The nanobody covers a largely hydrophobic surface of a GIY-YIG domain-containing protein from Veillonella. Helices rich in methionine, leucine and alanine lie beside a strand bearing aromatic side chains, and polar and charged residues complete the site.

Target sequence, which may be one domain of the protein: MSQFYTYMVECADGSLYTGWTVDLKQRVAAHNGEIPGGSKYTRTRRPVSLVWFTAFDRKQDAQSMEYQVKRMPREQKRALVAAFAKANPTLIDDILQGV

Starting nanobody (VHH) sequence: EVQLVESGGGLVQPGRSLTLSCAASGFTFSSSLTTWYRQAPGKQRELVAFIAVDTSNYADSVKGRFTISRDNAKNSIYLQMNSLRPEDTALYYCAASVRIRRSVGKAPGYWGQGTQVTVSS

Computed backbone of the complex, before any changes:
């Protein structure tokens, strides 16, 4: 069963980029230019770091969450990132190391 | 086992209020992102509201009428729905993102069975 993710990366200038993907590790690598498929926004703001995600079993739900998160004020996005890091201190590293 | 149970739905007249509840077992809401969705017959499921820590967000169609809240002591999420309209008629679901040891390598989403809200005269 496929997993679909809504995520945020923090760019080098401190800004946040929101997207969705089926593979967090590959998507972050693409944003950093390690493989093809990044975005115009992140291309000029590398390096980027994965800072938040949530998972769904349906693509439509990940896209719906992406739409809502993308529209949030910066302060609210930062609150999501902070709460995620507090609740899941090793999860980002686990995902990016392939565990 | 993670379970989410929605309750509080019913048949109400337009302009009235309802409070929906979502009770969790097998995990805690306190640091989770928790979302209310709704699905009307023949329509796609749509996001209604979500809450994480002190941050809440609402779909434009319900902003100002609905309030999401969390009660950590009861491990429950609530949706207070005021000034209900016929277009609010839908099956309402709560959903949570949570990591569980048995799902290593996967960040699962959990969904309840839904509670029906019908707004009709």
């Amino acid at each position: 069963m496929s997993q679909f993710y809504t995520y945020m990366v923090e760019c080098a200038d401190g800004s946040l980029y929101t997207g969705w993907t089926v593979d967090l590790k590959q998507r972050v690598a693409a944003h950093n230019g390690e493989i093809p498929g990044g975005s115009k926004y992140t291309r000029t703001r590398r390096p980027v770091s994965l800072v938040w995600f949530t998972a769904f079993d349906r693509k439509q739900d990940a896209q719906s969450m992406e739409y809502q998160v993308k529209r949030m004020p910066r302060e609210q996005k930062r609150a999501l990132v902070a709460a995620f890091a507090k609740a899941n201190p090793t999860l980002i590293d686990d995902i990016l190391q392939g565990v | 086992e993670v379970q989410l149970v929605e309750s509080g739905g019913g048949l109400v007249q337009p302009g009235r209020s309802l409070t929906l509840s979502c009770a969790a077992s097998g995990f805690t809401f306190s640091s989770s992102l928790t979302t209310w969705y709704r699905q009307a017959p023949g329509k796609q499921r749509e996001l209604v509201a979500f809450i994480a820590v002190d941050t809440s967000n609402y779909a434009d169609s319900v902003k100002g009428r609905f309030t999401i809240s969390r009660d950590n002591a009861k491990n429950s999420i609530y949706l207070q729905m005021n000034s209900l309209r016929p277009e609010d008629t839908a099956l309402y679901y709560c959903a949570a993102s949570v990591r569980i040891r048995r799902s290593v390598g996967k960040a699962p989403g959990y969904w309840g069975q839904g509670t029906q809200v019908t707004v009709s005269s």

Numbering is sequential along each chain and follows no antibody scheme. At the start, binder Leu33, Leu47 and Phe50 gather around target Met65, while binder Arg45 and Asp60 form salt bridges with target Asp61 and Arg71. All structures and binding effects here are model predictions, so experiments could show something different.

## Variant 1: Ser31 and Ser56

Mutating Ser31 to Tyr in CDR1 and Ser56 to Leu in CDR2 leaves the modelled interaction about the same. Tyr31 rests against target Ala87, which the serine only grazes, while Leu56 stays at the fringe of target Gln76. Binder Leu33 also gains contact with target Thr54. The extra packing brings no clear benefit, so the starting design remains the parent, the best design so far and the base for the next variant.

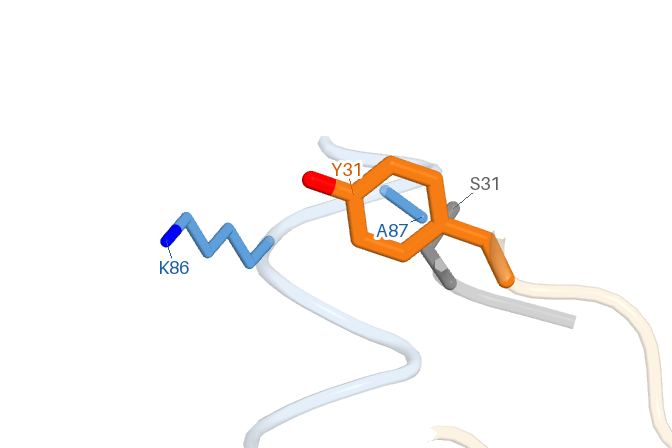
Ser31 to Tyr beside target Lys86 and Ala87, with the old side chain in gray, the new one in orange and target residues in blue. Only one of the repeated predictions is pictured each time, with dashes for its possible hydrogen bonds; the discussion ignores those that don't recur across predictions.

## Variant 2: Ala107

Ala107 to Phe, in CDR3, is expected to help. The alanine hardly reaches target Gln3 and Ala55, whereas the phenylalanine lies against target Phe53, Ala55 and Leu91. Its ring probably covers a hydrophobic patch between strand and helix that a methyl group leaves open. This variant becomes the parent.

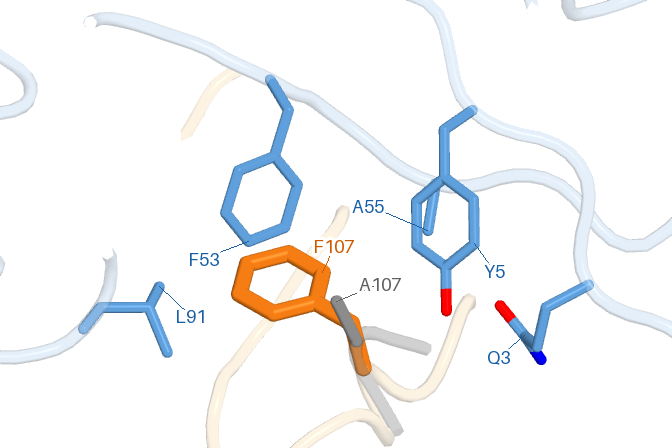
Ala107 to Phe among target Gln3, Tyr5, Phe53, Ala55 and Leu91.

## Variant 3: Leu33 and Val53

With Leu33 to Arg in CDR1 and Val53 to Leu in CDR2, the modelled interaction gets much weaker. In the parent, Leu33 contacts target Met65 and Val53 contacts target Ala83, but the variant cannot be placed reliably on the target. A charge in the nonpolar surroundings of position 33 is a plausible cause, though the effects of the two mutations cannot be separated. Neither is kept.

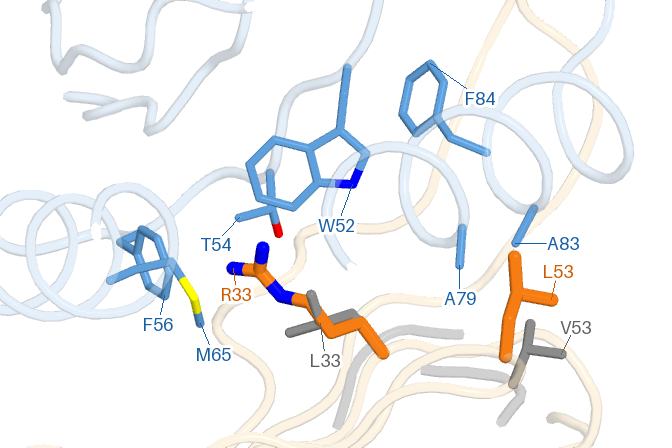
Leu33 to Arg and Val53 to Leu laid onto the parent's pose, near target Trp52, Met65, Ala83 and Phe84.

## Variant 4: Gly105

Gly105 to Thr, in CDR3, makes little difference to predicted binding. The glycine brushes target Tyr5 and Ile95, and threonine makes fuller contact with Ile95. Elsewhere, binder Phe50 loses target Met72, which may offset the gain. The parent keeps its glycine.

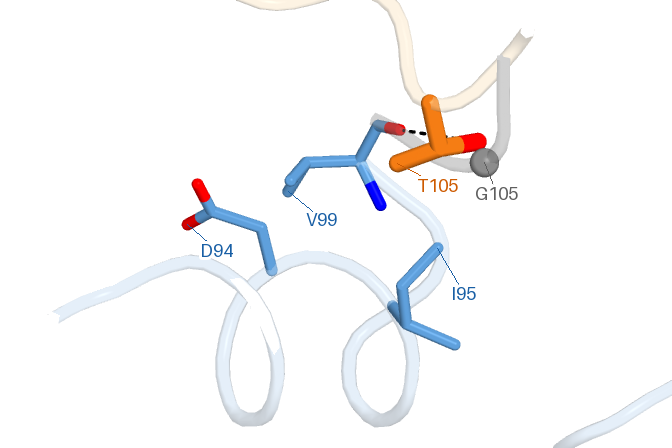
Gly105 to Thr near target Asp94, Ile95 and Val99.

## Variant 5: Phe50

Changing Phe50 to Val in CDR2 is expected to hurt badly. The parent's ring sits against target Met65 and Met72, whose flexible, sulfur-containing side chains suit aromatic partners. With valine, no dependable binding arrangement emerges. Valine is also hydrophobic, so the ring's reach or shape seems to matter, and Phe50 stays.

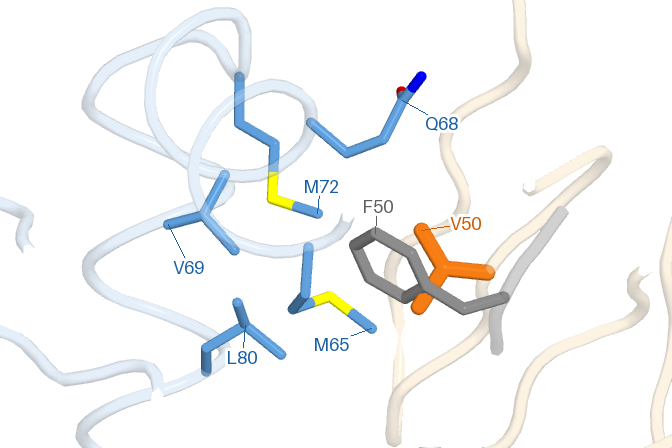
Phe50 to Val with target Met65, Gln68, Val69, Met72 and Leu80.

## Variant 6: Leu33

The modelled interaction gets weaker on mutating Leu33 to Tyr in CDR1. The tyrosine trades leucine's contact with target Met65 for target Trp52, Leu80, Ala83 and Phe84, and the nanobody shifts. Binder Arg45 and Leu47 gain backbone hydrogen bonds, but packing is lost between binder Phe50 and target Met65, binder Tyr37 and target Asp61, and binder Arg45 and target Arg58. The larger residue appears to fit only at the expense of the wider interface, and it is dropped.

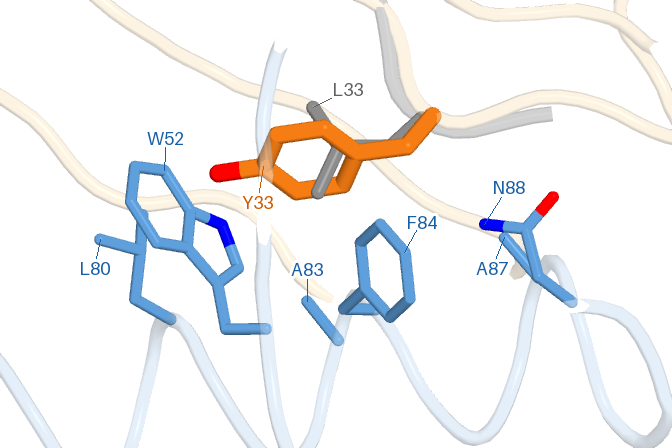
Leu33 to Tyr near target Trp52, Leu80, Ala83 and Phe84, with the parent laid onto the new pose.

## Variant 7: Asn57

Asn57 to Tyr, in CDR2, is expected to hurt. The asparagine only skims target Gln68, Met72 and Gln76, while tyrosine presses on the latter two and the pose moves. Binder Tyr37 switches from target Asp61 to Met65, and binder Trp111 reaches target Phe56. However, binder Phe50 leaves target Met65 and binder Arg45 no longer leans on target Arg58. The rearrangement probably costs more than the ring adds, and the parent stands.

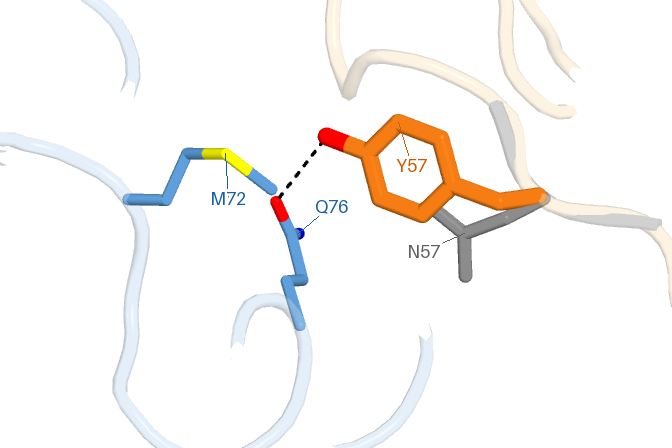
Asn57 to Tyr beside target Met72 and Gln76, with the parent laid onto the new pose.

## Variant 8: Asn57

Predicted binding holds steady with Asn57 to Gln. The longer amide turns a marginal contact with target Met72 into packing, while binder Phe50 loses that same methionine. This looks like an even exchange, and the mutation is not carried forward.

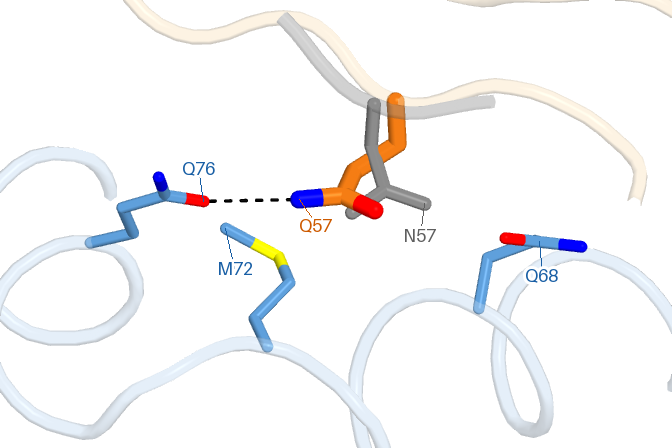
Asn57 to Gln with target Gln68, Met72 and Gln76.

## Variant 9: Leu33

Leu33 to Asn weakens the modelled interaction. Where the parent sets leucine against target Met65, the variant's placement is uncertain. Asparagine is close to leucine in size but polar, which suggests that this CDR1 position needs a nonpolar side chain. Leu33 is retained.

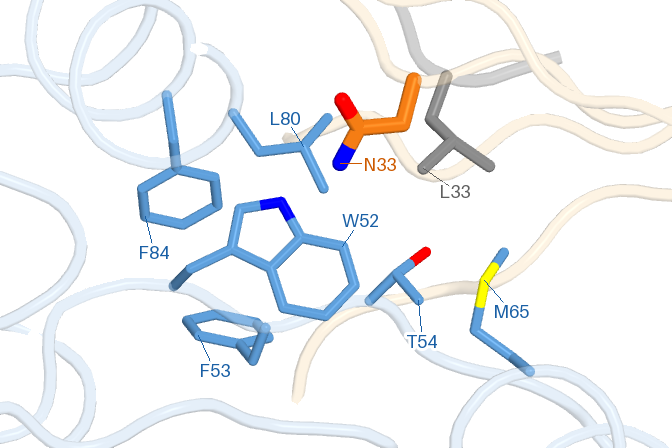
Leu33 to Asn near target Trp52, Thr54, Met65, Leu80 and Phe84.

## Variant 10: Phe50 and Ser97

Together, Phe50 to Arg in CDR2 and Ser97 to Arg in CDR3 make the modelled interaction far weaker. In the parent, Phe50 meets target Met65 and Met72, and Ser97 hydrogen-bonds to target Thr54 and the backbone of Ala55. The variant yields no trustworthy pose. A long, charged side chain could disrupt either site, so this pair alone cannot assign the blame. Both mutations are discarded.

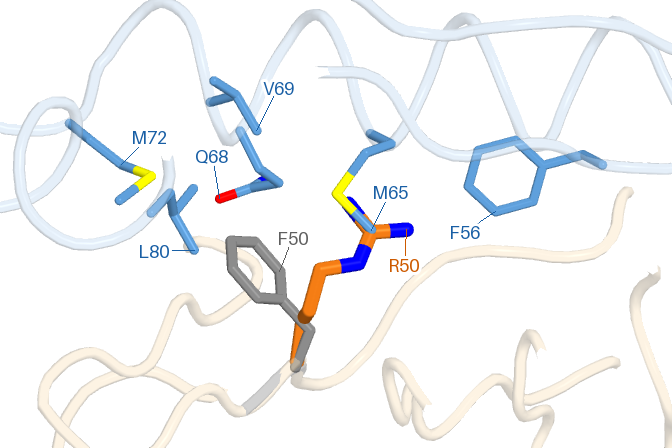
Phe50 to Arg from the double variant, laid onto the parent's pose near target Phe56, Met65, Val69 and Met72.

## Variant 11: Phe50

On its own, Phe50 to Arg is expected to hurt severely. The ring that contacts target Met65 and Met72 is gone, and again the complex cannot be modelled with confidence, probably because a charge suits this nonpolar patch poorly. This mutation is enough to account for the previous result, leaving the effect of Ser97 to Arg unknown. The parent is unchanged.

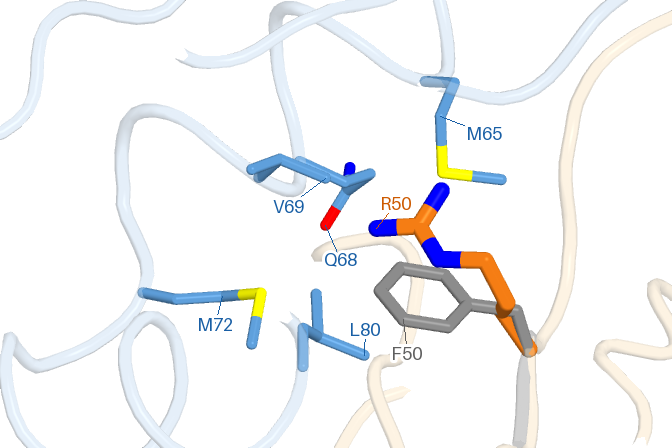
Phe50 to Arg laid onto the parent's pose, among target Met65, Gln68, Val69, Met72 and Leu80.

## Variant 12: Asn57

The modelled interaction gets much weaker with Asn57 to Pro. No reliable pose is found, and the asparagine's light contacts with target Gln68, Met72 and Gln76 hardly explain so large a loss. Proline restricts the backbone and removes its amide hydrogen, so it may distort CDR2 itself. It is not kept.

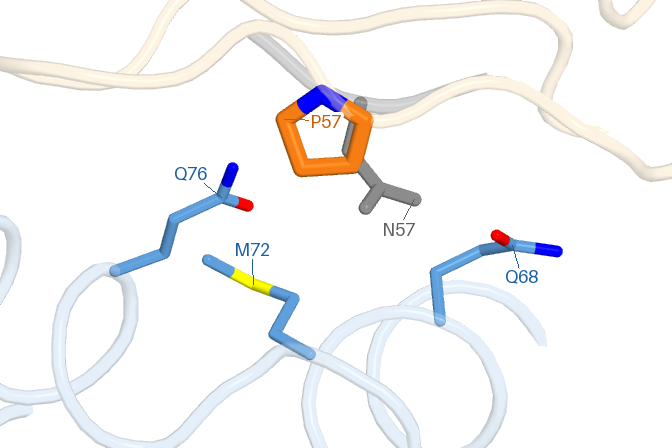
Asn57 to Pro laid onto the parent's pose, beside target Gln68, Met72 and Gln76.

## Variant 13: Phe50

Phe50 to Thr greatly weakens the modelled interaction. Threonine is short and partly polar, an unlikely substitute for a ring against target Met65 and Met72, and the binding geometry becomes uncertain. With valine and arginine faring similarly, the position appears to need both bulk and hydrophobicity. The parent keeps Phe50.

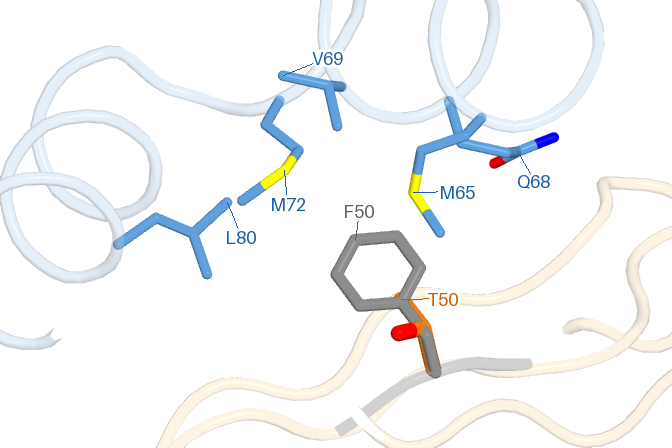
Phe50 to Thr laid onto the parent's pose, with target Met65, Gln68, Val69, Met72 and Leu80.

## Variant 14: Tyr58

Mutating binder Tyr58 to Arg in CDR2 is expected neither to help nor to hurt. Either side chain only grazes target Gln68. That glutamine gains packing from binder Phe50 and a hydrogen bond to its backbone from binder Asn57, and binder Leu47 reaches target Phe56. Position 58 seems peripheral enough to tolerate a charge, but the parent stays as it is.

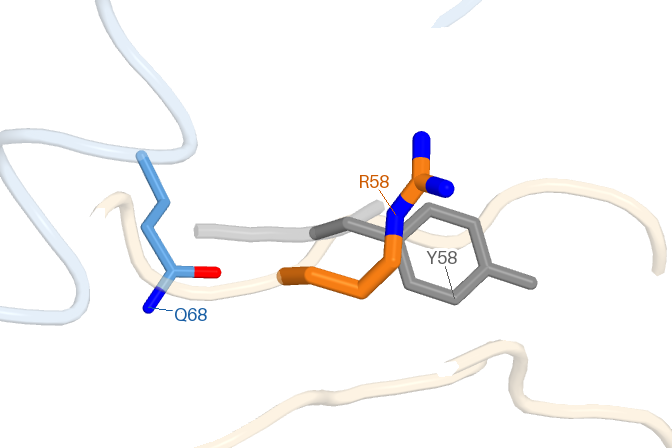
Tyr58 to Arg next to target Gln68.

## Variant 15: Asn57

With Asn57 to Leu, the modelled interaction gets weaker. Leucine makes fuller contact than asparagine, lying against target Met72, Gln76 and Leu80, and binder Leu33, Tyr37 and Arg99 also gain partners. Yet binder Phe50 loses target Met72, and binder Arg45 loses its packing with target Arg58. As with tyrosine, a hydrophobic group here may unsettle more useful contacts. Asn57 stays.

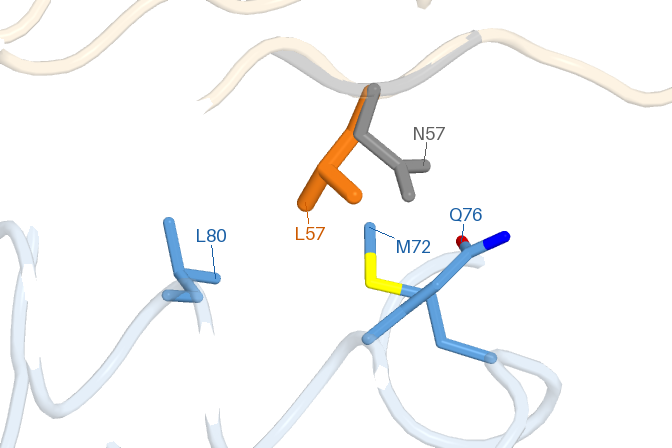
Asn57 to Leu near target Met72, Gln76 and Leu80, with the parent laid onto the new pose.

## Variant 16: Val53

Val53 to Phe, in CDR2, makes the modelled interaction stronger. Both residues rest on target Ala83, and binder Phe50 loses target Met72, so the contacts do not explain the gain. A broad ring may simply cover more of the helix around the small alanine. This variant, which also carries Phe107, becomes the parent.

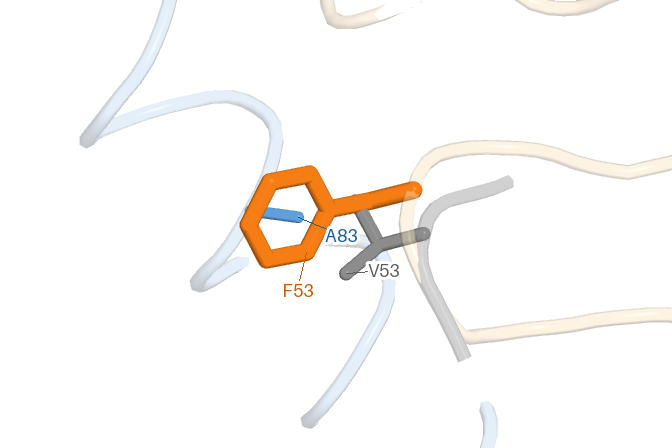
Val53 to Phe beside target Ala83.

## Variant 17: Ala52 and Thr55

Ala52 to Gln and Thr55 to Val, both in CDR2, are together expected to help greatly. Ala52 scarcely reaches target Leu80, whereas Gln52 lies against it and hydrogen-bonds to target Trp52. Val55 keeps threonine's contact with target Leu80 and adds target Ala79, consistent with a methyl suiting this surface better than a hydroxyl.

Binder Phe53 now also spreads over target Leu80, Phe84 and Ala87, although binder Arg99 loses target Leu91 and binder Phe107 loses target Ile95. A closer fit of CDR2 along the helix is the likely reason for the gain, but neither mutation can be credited alone. Both pass into the new parent.

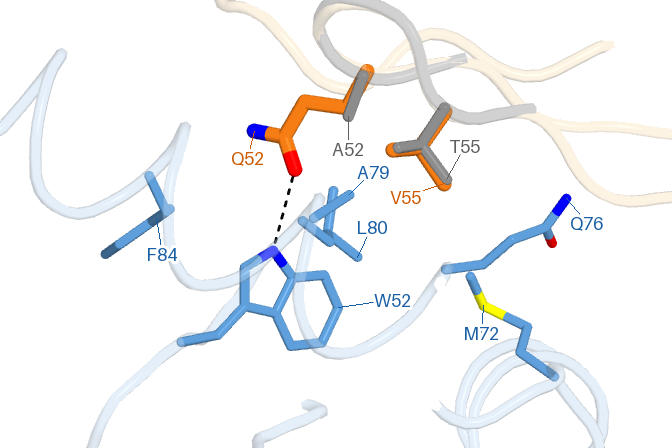
Ala52 to Gln and Thr55 to Val with target Trp52, Gln76, Ala79, Leu80 and Phe84.

## Variant 18: Ser103

Ser103 to Gly, in CDR3, leaves predicted binding essentially level. The serine has no consistent partner, and glycine only brushes target Val99. Binder Phe107 loses target Leu91 and binder Gly109 loses its backbone hydrogen bond to target Asp57, with no evident cost. The mutation is not adopted.

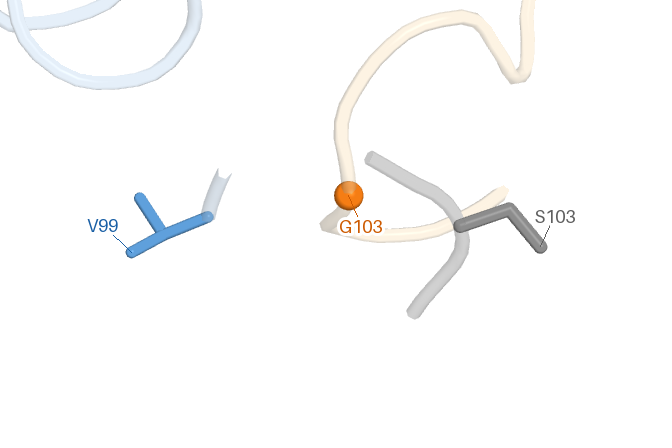
Ser103 to Gly near target Val99.

## Variant 19: Ile100 and Gly105

The modelled interaction is about the same after Ile100 to Val and Gly105 to Thr in CDR3. Neither residue at position 100 engages the target steadily. Position 105 keeps its backbone hydrogen bond to target Tyr5, which may be why the side chain matters little. The parent is retained.

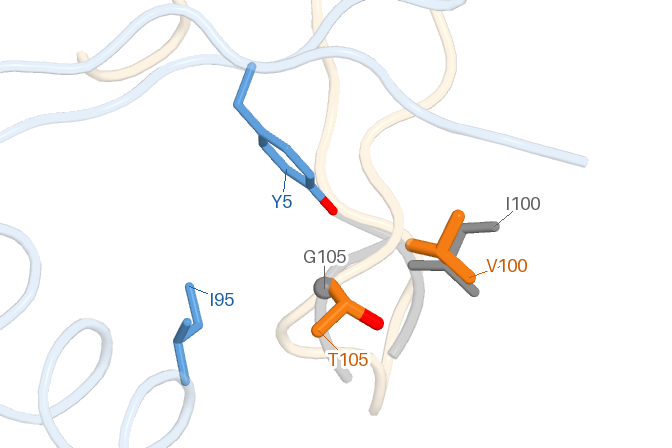
Ile100 to Val and Gly105 to Thr with target Tyr5 and Ile95.

## The final design

The best design overall is variant 17, which carries Ala52 to Gln, Val53 to Phe, Thr55 to Val and Ala107 to Phe. Its modelled interaction is far stronger than the starting design's, and its interface is predicted with confidence.

Final sequence: EVQLVESGGGLVQPGRSLTLSCAASGFTFSSSLTTWYRQAPGKQRELVAFIQFDVSNYADSVKGRFTISRDNAKNSIYLQMNSLRPEDTALYYCAASVRIRRSVGKFPGYWGQGTQVTVSS

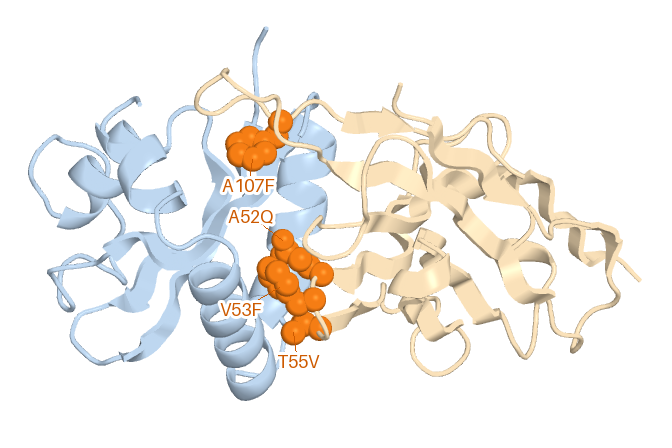
The whole final complex, with the target in pale blue, the binder in pale orange and the side chains that differ from the start as orange spheres.

## What this target wants

The predictions favor a hydrophobic core around target Met65, made by binder Leu33, Leu47 and Phe50. Position 33 does best with a medium-sized nonpolar side chain, and position 50 with its aromatic ring. Along the target helix from Ala79 to Ala87, they favor the binder combination of a hydrogen-bonding Gln52, an aromatic Phe53 and a small nonpolar Val55. In CDR3, a ring at position 107 covers target Phe53, Ala55 and Leu91.

Polar contacts accompany this packing, including the salt bridges of binder Arg45 and Asp60 and hydrogen bonds from binder Ser97 and the CDR3 backbone, though no variant isolates their value. Binder position 57 does best with an amide, either Asn or Gln. The mutations tried at binder positions 31, 56, 58, 100, 103 and 105 change little.

The predictions argue against small or charged residues at binder position 50, polar or bulkier ones at 33, and proline or large hydrophobic groups at 57. They favor added packing that leaves the core around target Met65 and the neighboring framework contacts in place.